Target, the RNA polymerase sigma factor 70 region 4 type 2 domain-containing protein from Streptosporangiales: MGEAMDMLADSDRELLALTLWEGLDPGEIATVLGCSRNAVRIRLHRARKRFAKALEKTRPSAAGFASRPLIEKESG

Starting antibody Fv: VH: EVQLQQSGAELVKPGASVKISCKASGYIFDLHWMNWVKQSRGKSLEWIGYIYPLSGRTNYNQRFKGKATLTVDKSSSTAYIQLNSLTSEDSAVYYCARGQIDEAGTMDYWGQGTSVTVSS VL: DIVMTQTTSSLSASLGDRVTISCRASQDLSKFLNWYQQKPDGTVKLLLYYASSLQSGVPSRFSGSGSGTDYSLTISNLEPEDIATYYCQQDSNKPITFGGGTKLEIK

Structure prediction before any mutation:
């Protein structure tokens, strides 16, 4: 996960960190960033798409969603 | 395929507590807010709150603070609602509903609902 | 709390008709309004979000319009599976609130 985050532009990384680690909803993110909620909505969608592609490049052994052991270890 | 499978119907006595489960599959559970919605017989839908599974952060409708507690188990991709101090006014169908990744309150997939009946 | 009003509680229409369901908010929503379909068996599906955006897998005979406080859902060419109750829902301010619903019956 950290390696995929490092492949992203700074603005994408900041946006995803607010969602992934801080758990903010789009309205809260808009307040933090001082921009419109619609702008957050669009940017978040695009950032998530780019992050998914970055994850595919750094996790060649992933078996798809059914192999969630990595996520479970992260949450444990 | 996104699916939300809720636990079965509950018949409980006044003053008791109940815990309803919502098991998610077909998507990354941690990354979507999970909403809970109440529907009393013949009534509209009431938003209870939502929880972000990765962080455990919650937002509650003030009307349900003290009544409802939202939790998750990330290892089993399961969301829970616990309802306390039940009265007949708590008798309803309870839904879990996944928030769209871009908008937590846009509920794009719903569980089948869990009926709770509070009787003496 | 933002009050969502669906003044028509039930509608009856014929197969193939076009119907419009209205929803009014007590304050401006800036298009943060969604529409849901609840079938008689209790199954709930998202139809439209952000006033007019069609959810994936929803037939194009469903459309939405409106801004500010006044929104509507239009169903063209009614089909038997459209028998349901339709709810509007705002996500402009917390708490999230729903309209009272409009029950659609096909004669």
């Amino acid at each position: 996960m950290g390696e995929a985050m490092d492949m992203l532009a700074d603005s994408d990384r900041e946006l995803l960190a607010l969602t992934l680690w801080e758990g903010l909803d789009p309205g809260e993110i808009a307040t933090v960033l001082g921009c419109s909620r619609n702008a957050v909505r669009i940017r978040l969608h695009r950032a998530r798409k780019r992050f998914a592609k970055a994850l595919e490049k750094t996790r060649p052994s992933a078996a798809g969603f059914a192999s969630r052991p990595l996520i479970e270890k992260e949450s444990g | 395929e996104v699916q939300l499978q809720q636990s079965g119907a509950e018949l409980v006595k006044p003053g008791a507590s109940v815990k309803i489960s919502c098991k998610a599959s077909g998507y990354i559970f941690d990354l979507h807010w999970m909403n809970w919605v109440k529907q009393s017989r013949g009534k509209s839908l009431e938003w209870i709150g939502y929880i972000y599974p990765l962080s455990g952060r919650t937002n509650y409708n003030q009307r349900f603070k003290g009544k409802a507690t939202l939790t998750v188990d990330k290892s089993s991709s399961t969301a829970y609602i616990q309802l306390n101090s039940l009265t007949s006014e708590d008798s309803a169908v309870y839904y879990c509903a996944r928030g769209q990744i871009d908008e937590a309150g846009t509920m794009d997939y719903w569980g089948q609902g869990t009926s709770v009946t509070v009787s003496s | 709390d933002i009050v969502m009003t669906q003044t028509t509680s039930s509608l009856s229409a014929s197969l193939g008709d076009r119907v419009t369901i209205s929803c009014r908010a007590s304050q401006d929503l800036s298009k943060f309004l969604n529409w849901y379909q609840q079938k008689p068996d209790g199954t709930v599906k998202l139809l439209l979000y952000y006033a007019s955006s069609l959810q994936s897998g929803v037939p194009s005979r469903f459309s939405g319009s409106g801004s500010g406080t006044d929104y509507s859902l239009t169903i063209s060419n009614l089909e038997p599976e459209d028998i349901a109750t339709y709810y509007c829902q705002q996500d402009s301010n917390k708490p999230i609130t729903f309209g009272g619903g409009t029950k659609l019956e096909i004669k």

The site is mostly helical, combining a stretch from T19 to D25 with a basic surface around R37, R41, H45 and R48. Numbering is sequential along each chain. Antibody residues carry VH or VL, and all others are the target's. Every structure and binding effect here is computed, not measured.

## Design 1: VH E103→W

VH E103, in CDR-H3, forms a salt bridge with R37 and rests against R41. Tryptophan here is likely detrimental to binding, relative to the starting design. No reliable pose emerges, plausibly because a bulky neutral ring replaces an acid facing arginines.

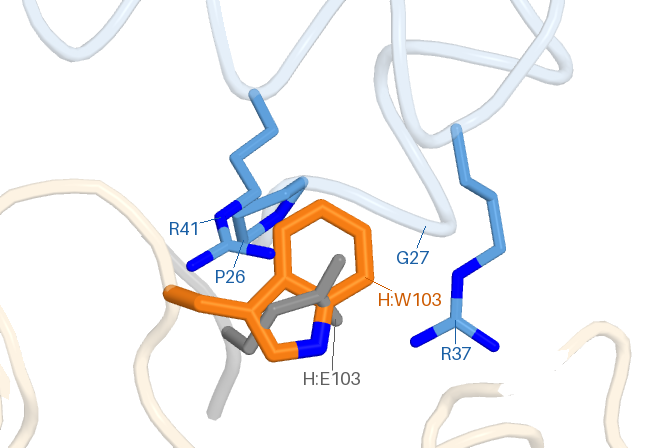
VH E103→W near target R37 and R41, with the old side chain gray, the new one orange and target residues blue. Each close-up shows one of several predicted models, with close polar atoms joined by dashes; some don't hold up in repeat predictions, and the text doesn't count them.

## Design 2: VH R57→Q/VL Y49→E

VH R57, in CDR-H2, hydrogen-bonds to the E22 backbone, while framework residue VL Y49 grazes R41. As a result of the pair, predicted affinity drops. The model cannot place the antibody with confidence, and either mutation could be responsible.

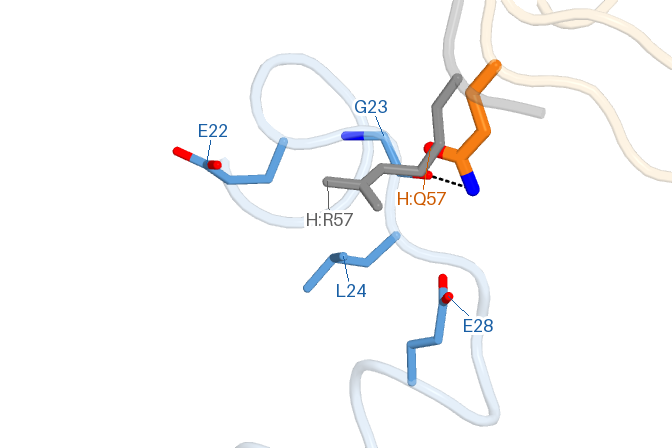
VH R57→Q near target E22, G23 and E28.

## Design 3: VL Y49→E

Now the tyrosine grazing R41 changes alone. The predicted effect is unfavorable, again without a dependable pose. This mutation could therefore account for design 2. An acid near arginine sounds attractive, but the ring may be supporting neighboring loops.

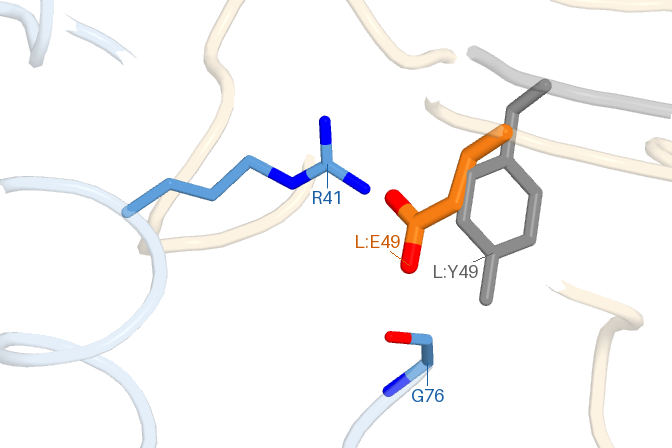
VL Y49→E near target R41.

## Design 4: VH Y50→F/VL F32→Y

VH Y50, in CDR-H2, hydrogen-bonds to D25, and VL F32, in CDR-L1, lies against R37. Together the mutations weaken predicted binding, leaving the pose uncertain. Phenylalanine cannot make the hydrogen bond, but the added VL hydroxyl might also interfere.

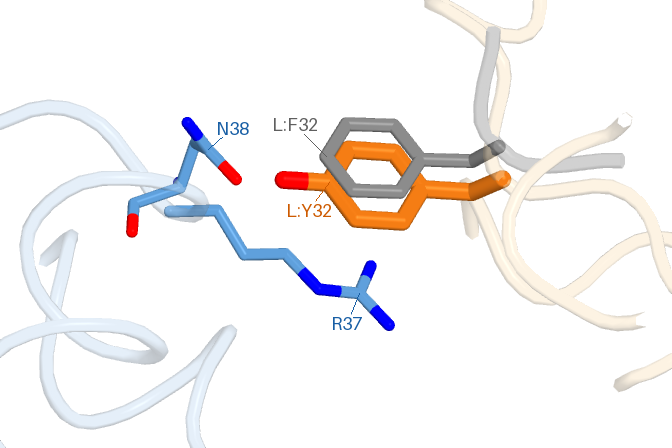
VL F32→Y near target R37 and N38.

## Design 5: VH R57→W

The arginine bonded to the E22 backbone changes alone. With tryptophan, the antibody is expected to grip about the same. The pose shifts, and the ring covers L20 through G23, hydrogen-bonding to the L20 backbone. New packing may simply offset what arginine offered. The starting design stays.

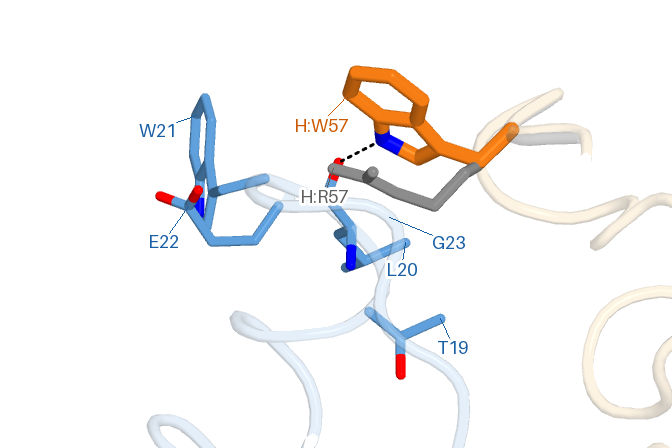
VH R57→W near target L20 through G23, with the old antibody overlaid on the new pose.

## Design 6: VH Q100→E

VH Q100, in CDR-H3, has no lasting target contact. The computed effect of glutamate is strongly positive, and this becomes the working design.

VH E100 forms a salt bridge with R48, probably the main benefit, since it adds complementary charge with almost no change in size. The pose also shifts: VH R57 bonds to the G23 backbone and pairs with E28, and VH I101 meets T19.

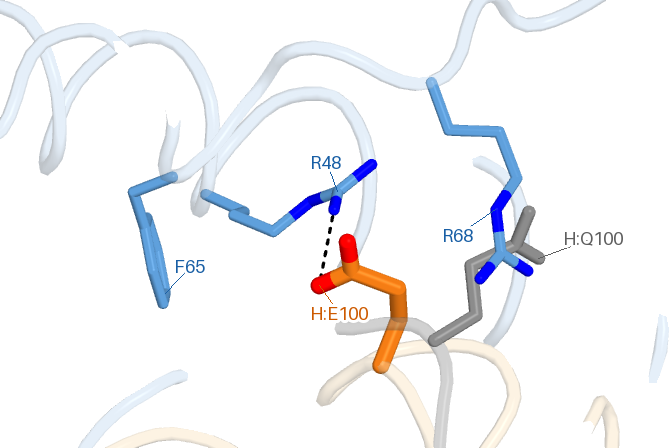
VH Q100→E near target R48, with the old antibody overlaid on the new pose.

## Design 7: VH Y52→F

VH Y52, in CDR-H2, now sits against T19 and L20 without its initial hydrogen bond to the T19 backbone. Phenylalanine is likely beneficial for binding and joins the working design. The ring keeps the same partners, so the gain may come from shedding a hydroxyl that is costly to bury unpaired.

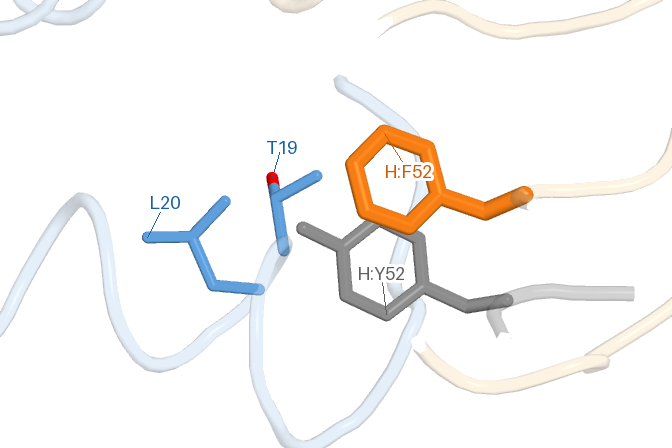
VH Y52→F near target T19 and L20.

## Design 8: VH L31→P/VL F32→M

VH L31, in CDR-H1, touches F65, and VL F32 spans R37, N38 and R41. As a result of these mutations, much predicted affinity is lost. Proline retains F65, but methionine misses R41, and VH W33 and VH L54 lose T19 and M1, respectively. Loop distortion and loss of the ring are both plausible causes.

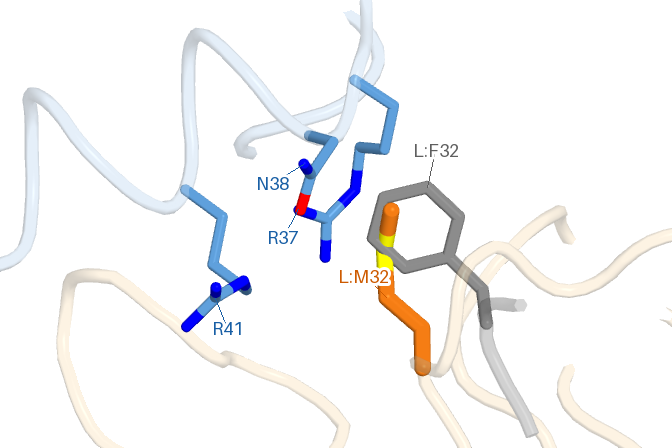
VL F32→M near target R37, N38 and R41.

## Design 9: VL F32→V

Here only the ring spanning R37, N38 and R41 changes. The modelled effect is very unfavorable. Valine just brushes R37, and seems too short to replace a flat surface against these long side chains.

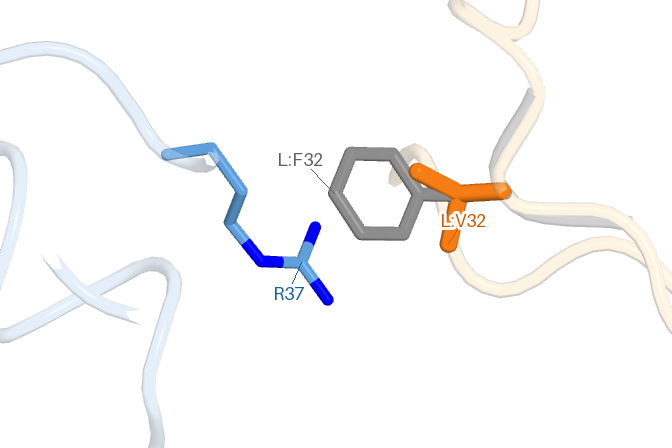
VL F32→V near target R37, with the old antibody overlaid on the new pose.

## Design 10: VH I28→L

VH I28, in CDR-H1, makes no consistent contact. Leucine has essentially no effect on predicted binding and is not kept. It only skims L55, as might be expected of a conservative swap at the rim.

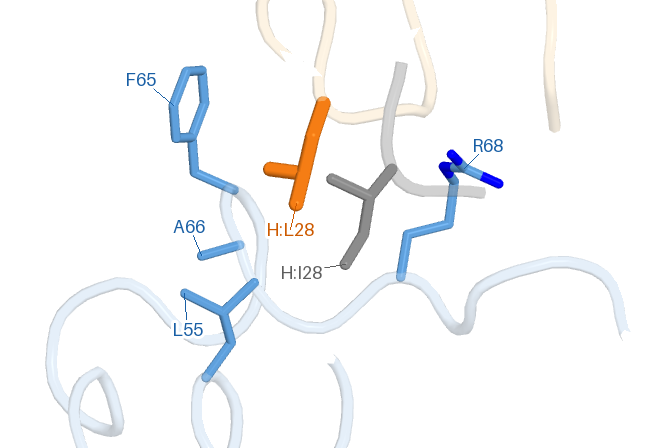
VH I28→L near target L55 and F65.

## Design 11: VL S30→N

VL S30, in CDR-L1, has no steady partner. With asparagine, the antibody is predicted to hold on about as well. It finds no partner either, and serine stays.

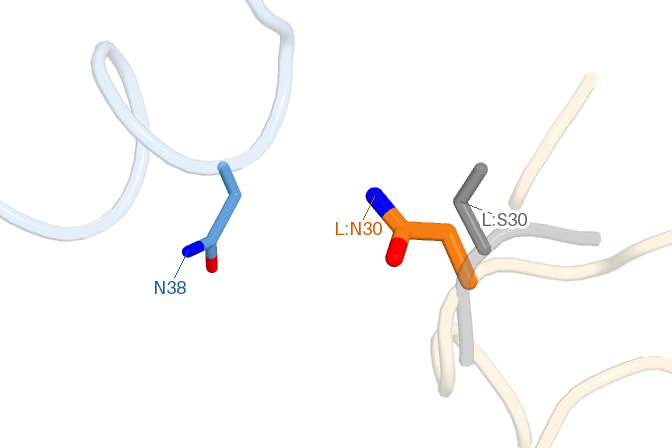
VL S30→N near target N38.

## Design 12: VH L31→A

The leucine touching F65 now changes alone. The computed effect is strongly negative. Alanine still touches F65, though VH L54 loses M1. The contacts only partly explain so large a drop, but leucine's bulk may fill space among nearby hydrophobic residues.

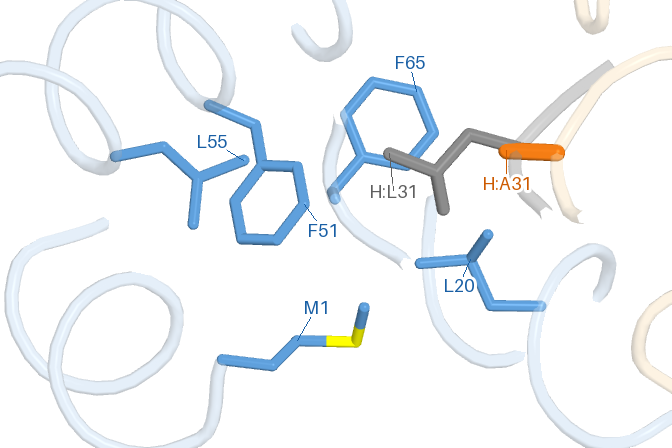
VH L31→A near target M1, L20, F51 and F65.

## Design 13: VH F52→N/VH S55→E

VH F52 rests on T19 and L20, while VH S55, also in CDR-H2, lightly touches L20, W21 and G23. The pair is likely highly detrimental to binding. Asparagine hydrogen-bonds to the T19 backbone and meets G23 but gives up L20, and glutamate lies against W21. This greasy patch probably suits polar replacements poorly, though their effects cannot be separated.

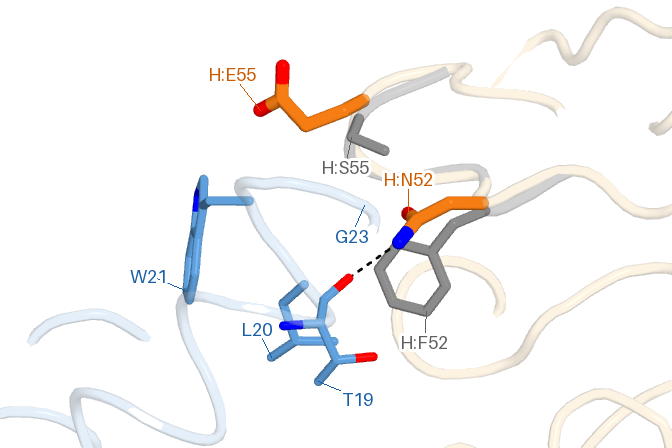
VH F52→N/VH S55→E near target T19, L20, W21 and G23, with the old antibody overlaid on the new pose.

## Design 14: VH Y27→S/VH E103→H

VH Y27, in CDR-H1, has no stable contact, and VH E103 now forms its salt bridge with R41. With both replaced, predicted affinity falls sharply. Histidine stays against R41 without the salt bridge, and serine contacts nothing. Lost charge would fit design 1, but removing the tyrosine could also unsettle its loop.

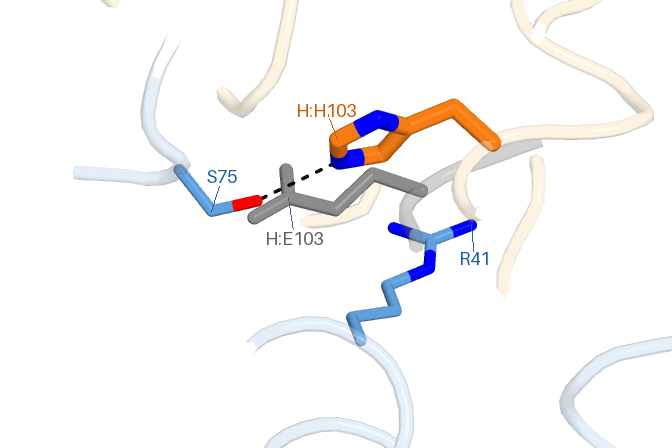
VH E103→H near target R41.

## Design 15: VH L31→D/VL Y50→E

VH L31 touches F65, while VL Y50, in CDR-L2, hydrogen-bonds to N38 and leans on R41. The predicted effect is very unfavorable. The pose shifts, aspartate meets L70, and glutamate pairs with R41. That salt bridge apparently cannot repay the combined loss of leucine and tyrosine.

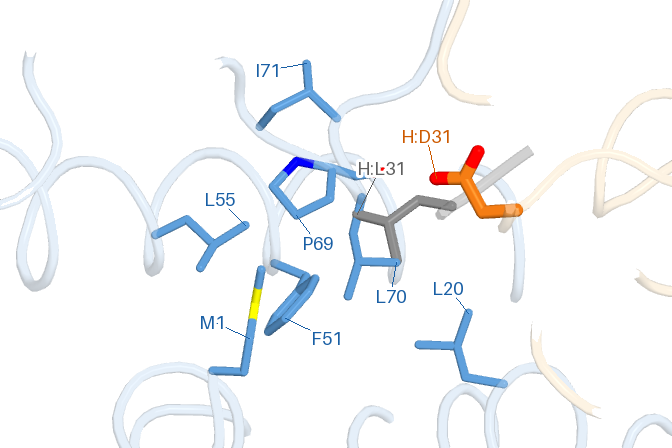
VH L31→D near target L20, F51 and L70.

## Design 16: VH G26→E

VH G26, in CDR-H1, does not engage the target. Glutamate leaves predicted binding about unchanged and is not kept. It seems too distant for its charge to matter.

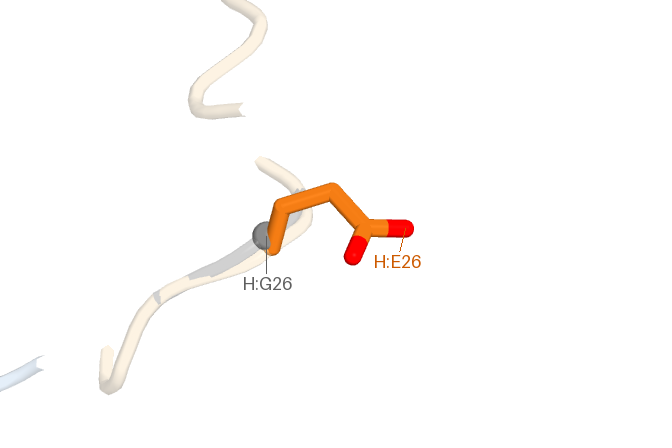
VH G26→E, with the old antibody overlaid on the new pose and no target residue close enough to draw.

## Design 17: VL F32→W

This again replaces the phenylalanine across R37, N38 and R41. With tryptophan, the antibody is expected to grip far worse. The indole hydrogen-bonds to N38 but loses R37, and VL Y50 loses its packing with R41. Alongside valine, this suggests the position needs a close match in size and shape.

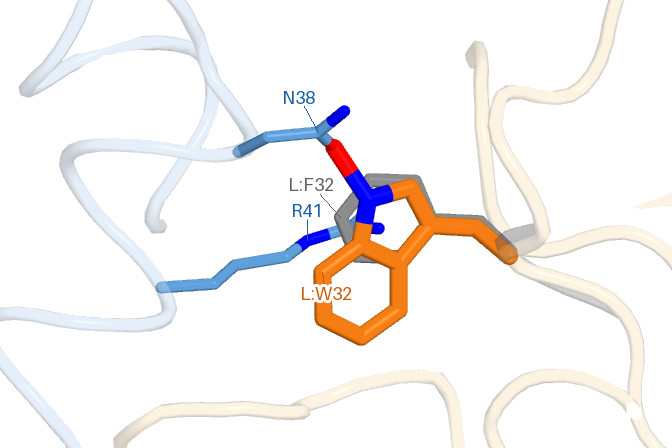
VL F32→W near target N38 and R41.

## Design 18: VH S55→A/VH N59→L

VH S55 grazes L20, W21 and G23, and VH N59, also in CDR-H2, grazes D25 and E28. Their joint effect on predicted binding is positive, and both are kept.

Alanine lightly contacts T19 through G23, and leucine brushes G23, D25 and E28. VH L31 gains F51, while VH L54 loses M1 and VL K94 loses its salt bridge with E28. Burying fewer polar groups may help, but the contacts give no clear explanation, and neither mutation is tested alone.

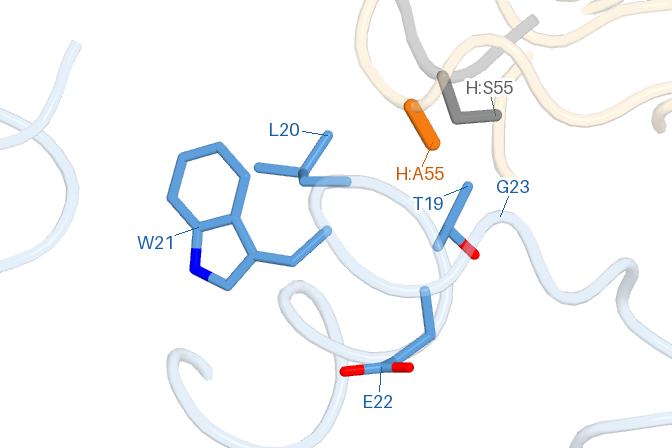
VH S55→A near target T19 through G23.

## What the target wants

The best design carries VH Q100→E/Y52→F/S55→A/N59→L, and is predicted to bind far better than the start, with a confidently modelled interface.

Final sequence: VH: EVQLQQSGAELVKPGASVKISCKASGYIFDLHWMNWVKQSRGKSLEWIGYIFPLAGRTLYNQRFKGKATLTVDKSSSTAYIQLNSLTSEDSAVYYCARGEIDEAGTMDYWGQGTSVTVSS VL: DIVMTQTTSSLSASLGDRVTISCRASQDLSKFLNWYQQKPDGTVKLLLYYASSLQSGVPSRFSGSGSGTDYSLTISNLEPEDIATYYCQQDSNKPITFGGGTKLEIK

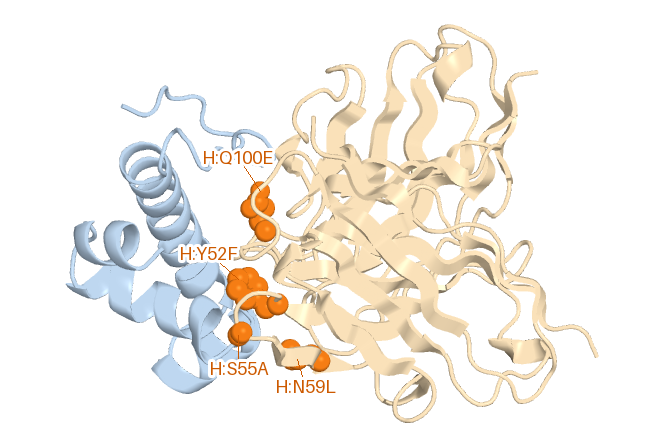
The final complex, with the target pale blue, the antibody pale orange and mutated side chains as orange spheres.

The predictions favor acids facing the basic surface: VH E100 with R48, VH D102 with H45 and R48, VH E103 with R41, and VL D91 with R37. Aromatics accompany them, with VL F32 against R37 and R41 and VL Y50 at N38 and R41.

Around T19, L20, W21 and F51, the models favor hydrophobic side chains, notably VH F52 and VH L31, supported by VH W33 and VH L54. At the acidic edge, VH Y50 and VL K94 engage D25, and VH R57 pairs with E28.

The predictions argue against resizing VL F32, shrinking VH L31, removing the acid at VH 103, or trading VL tyrosines for glutamate just because an arginine is near. The peripheral swaps tried at VH 26, VH 28 and VL 30 are expected to offer little.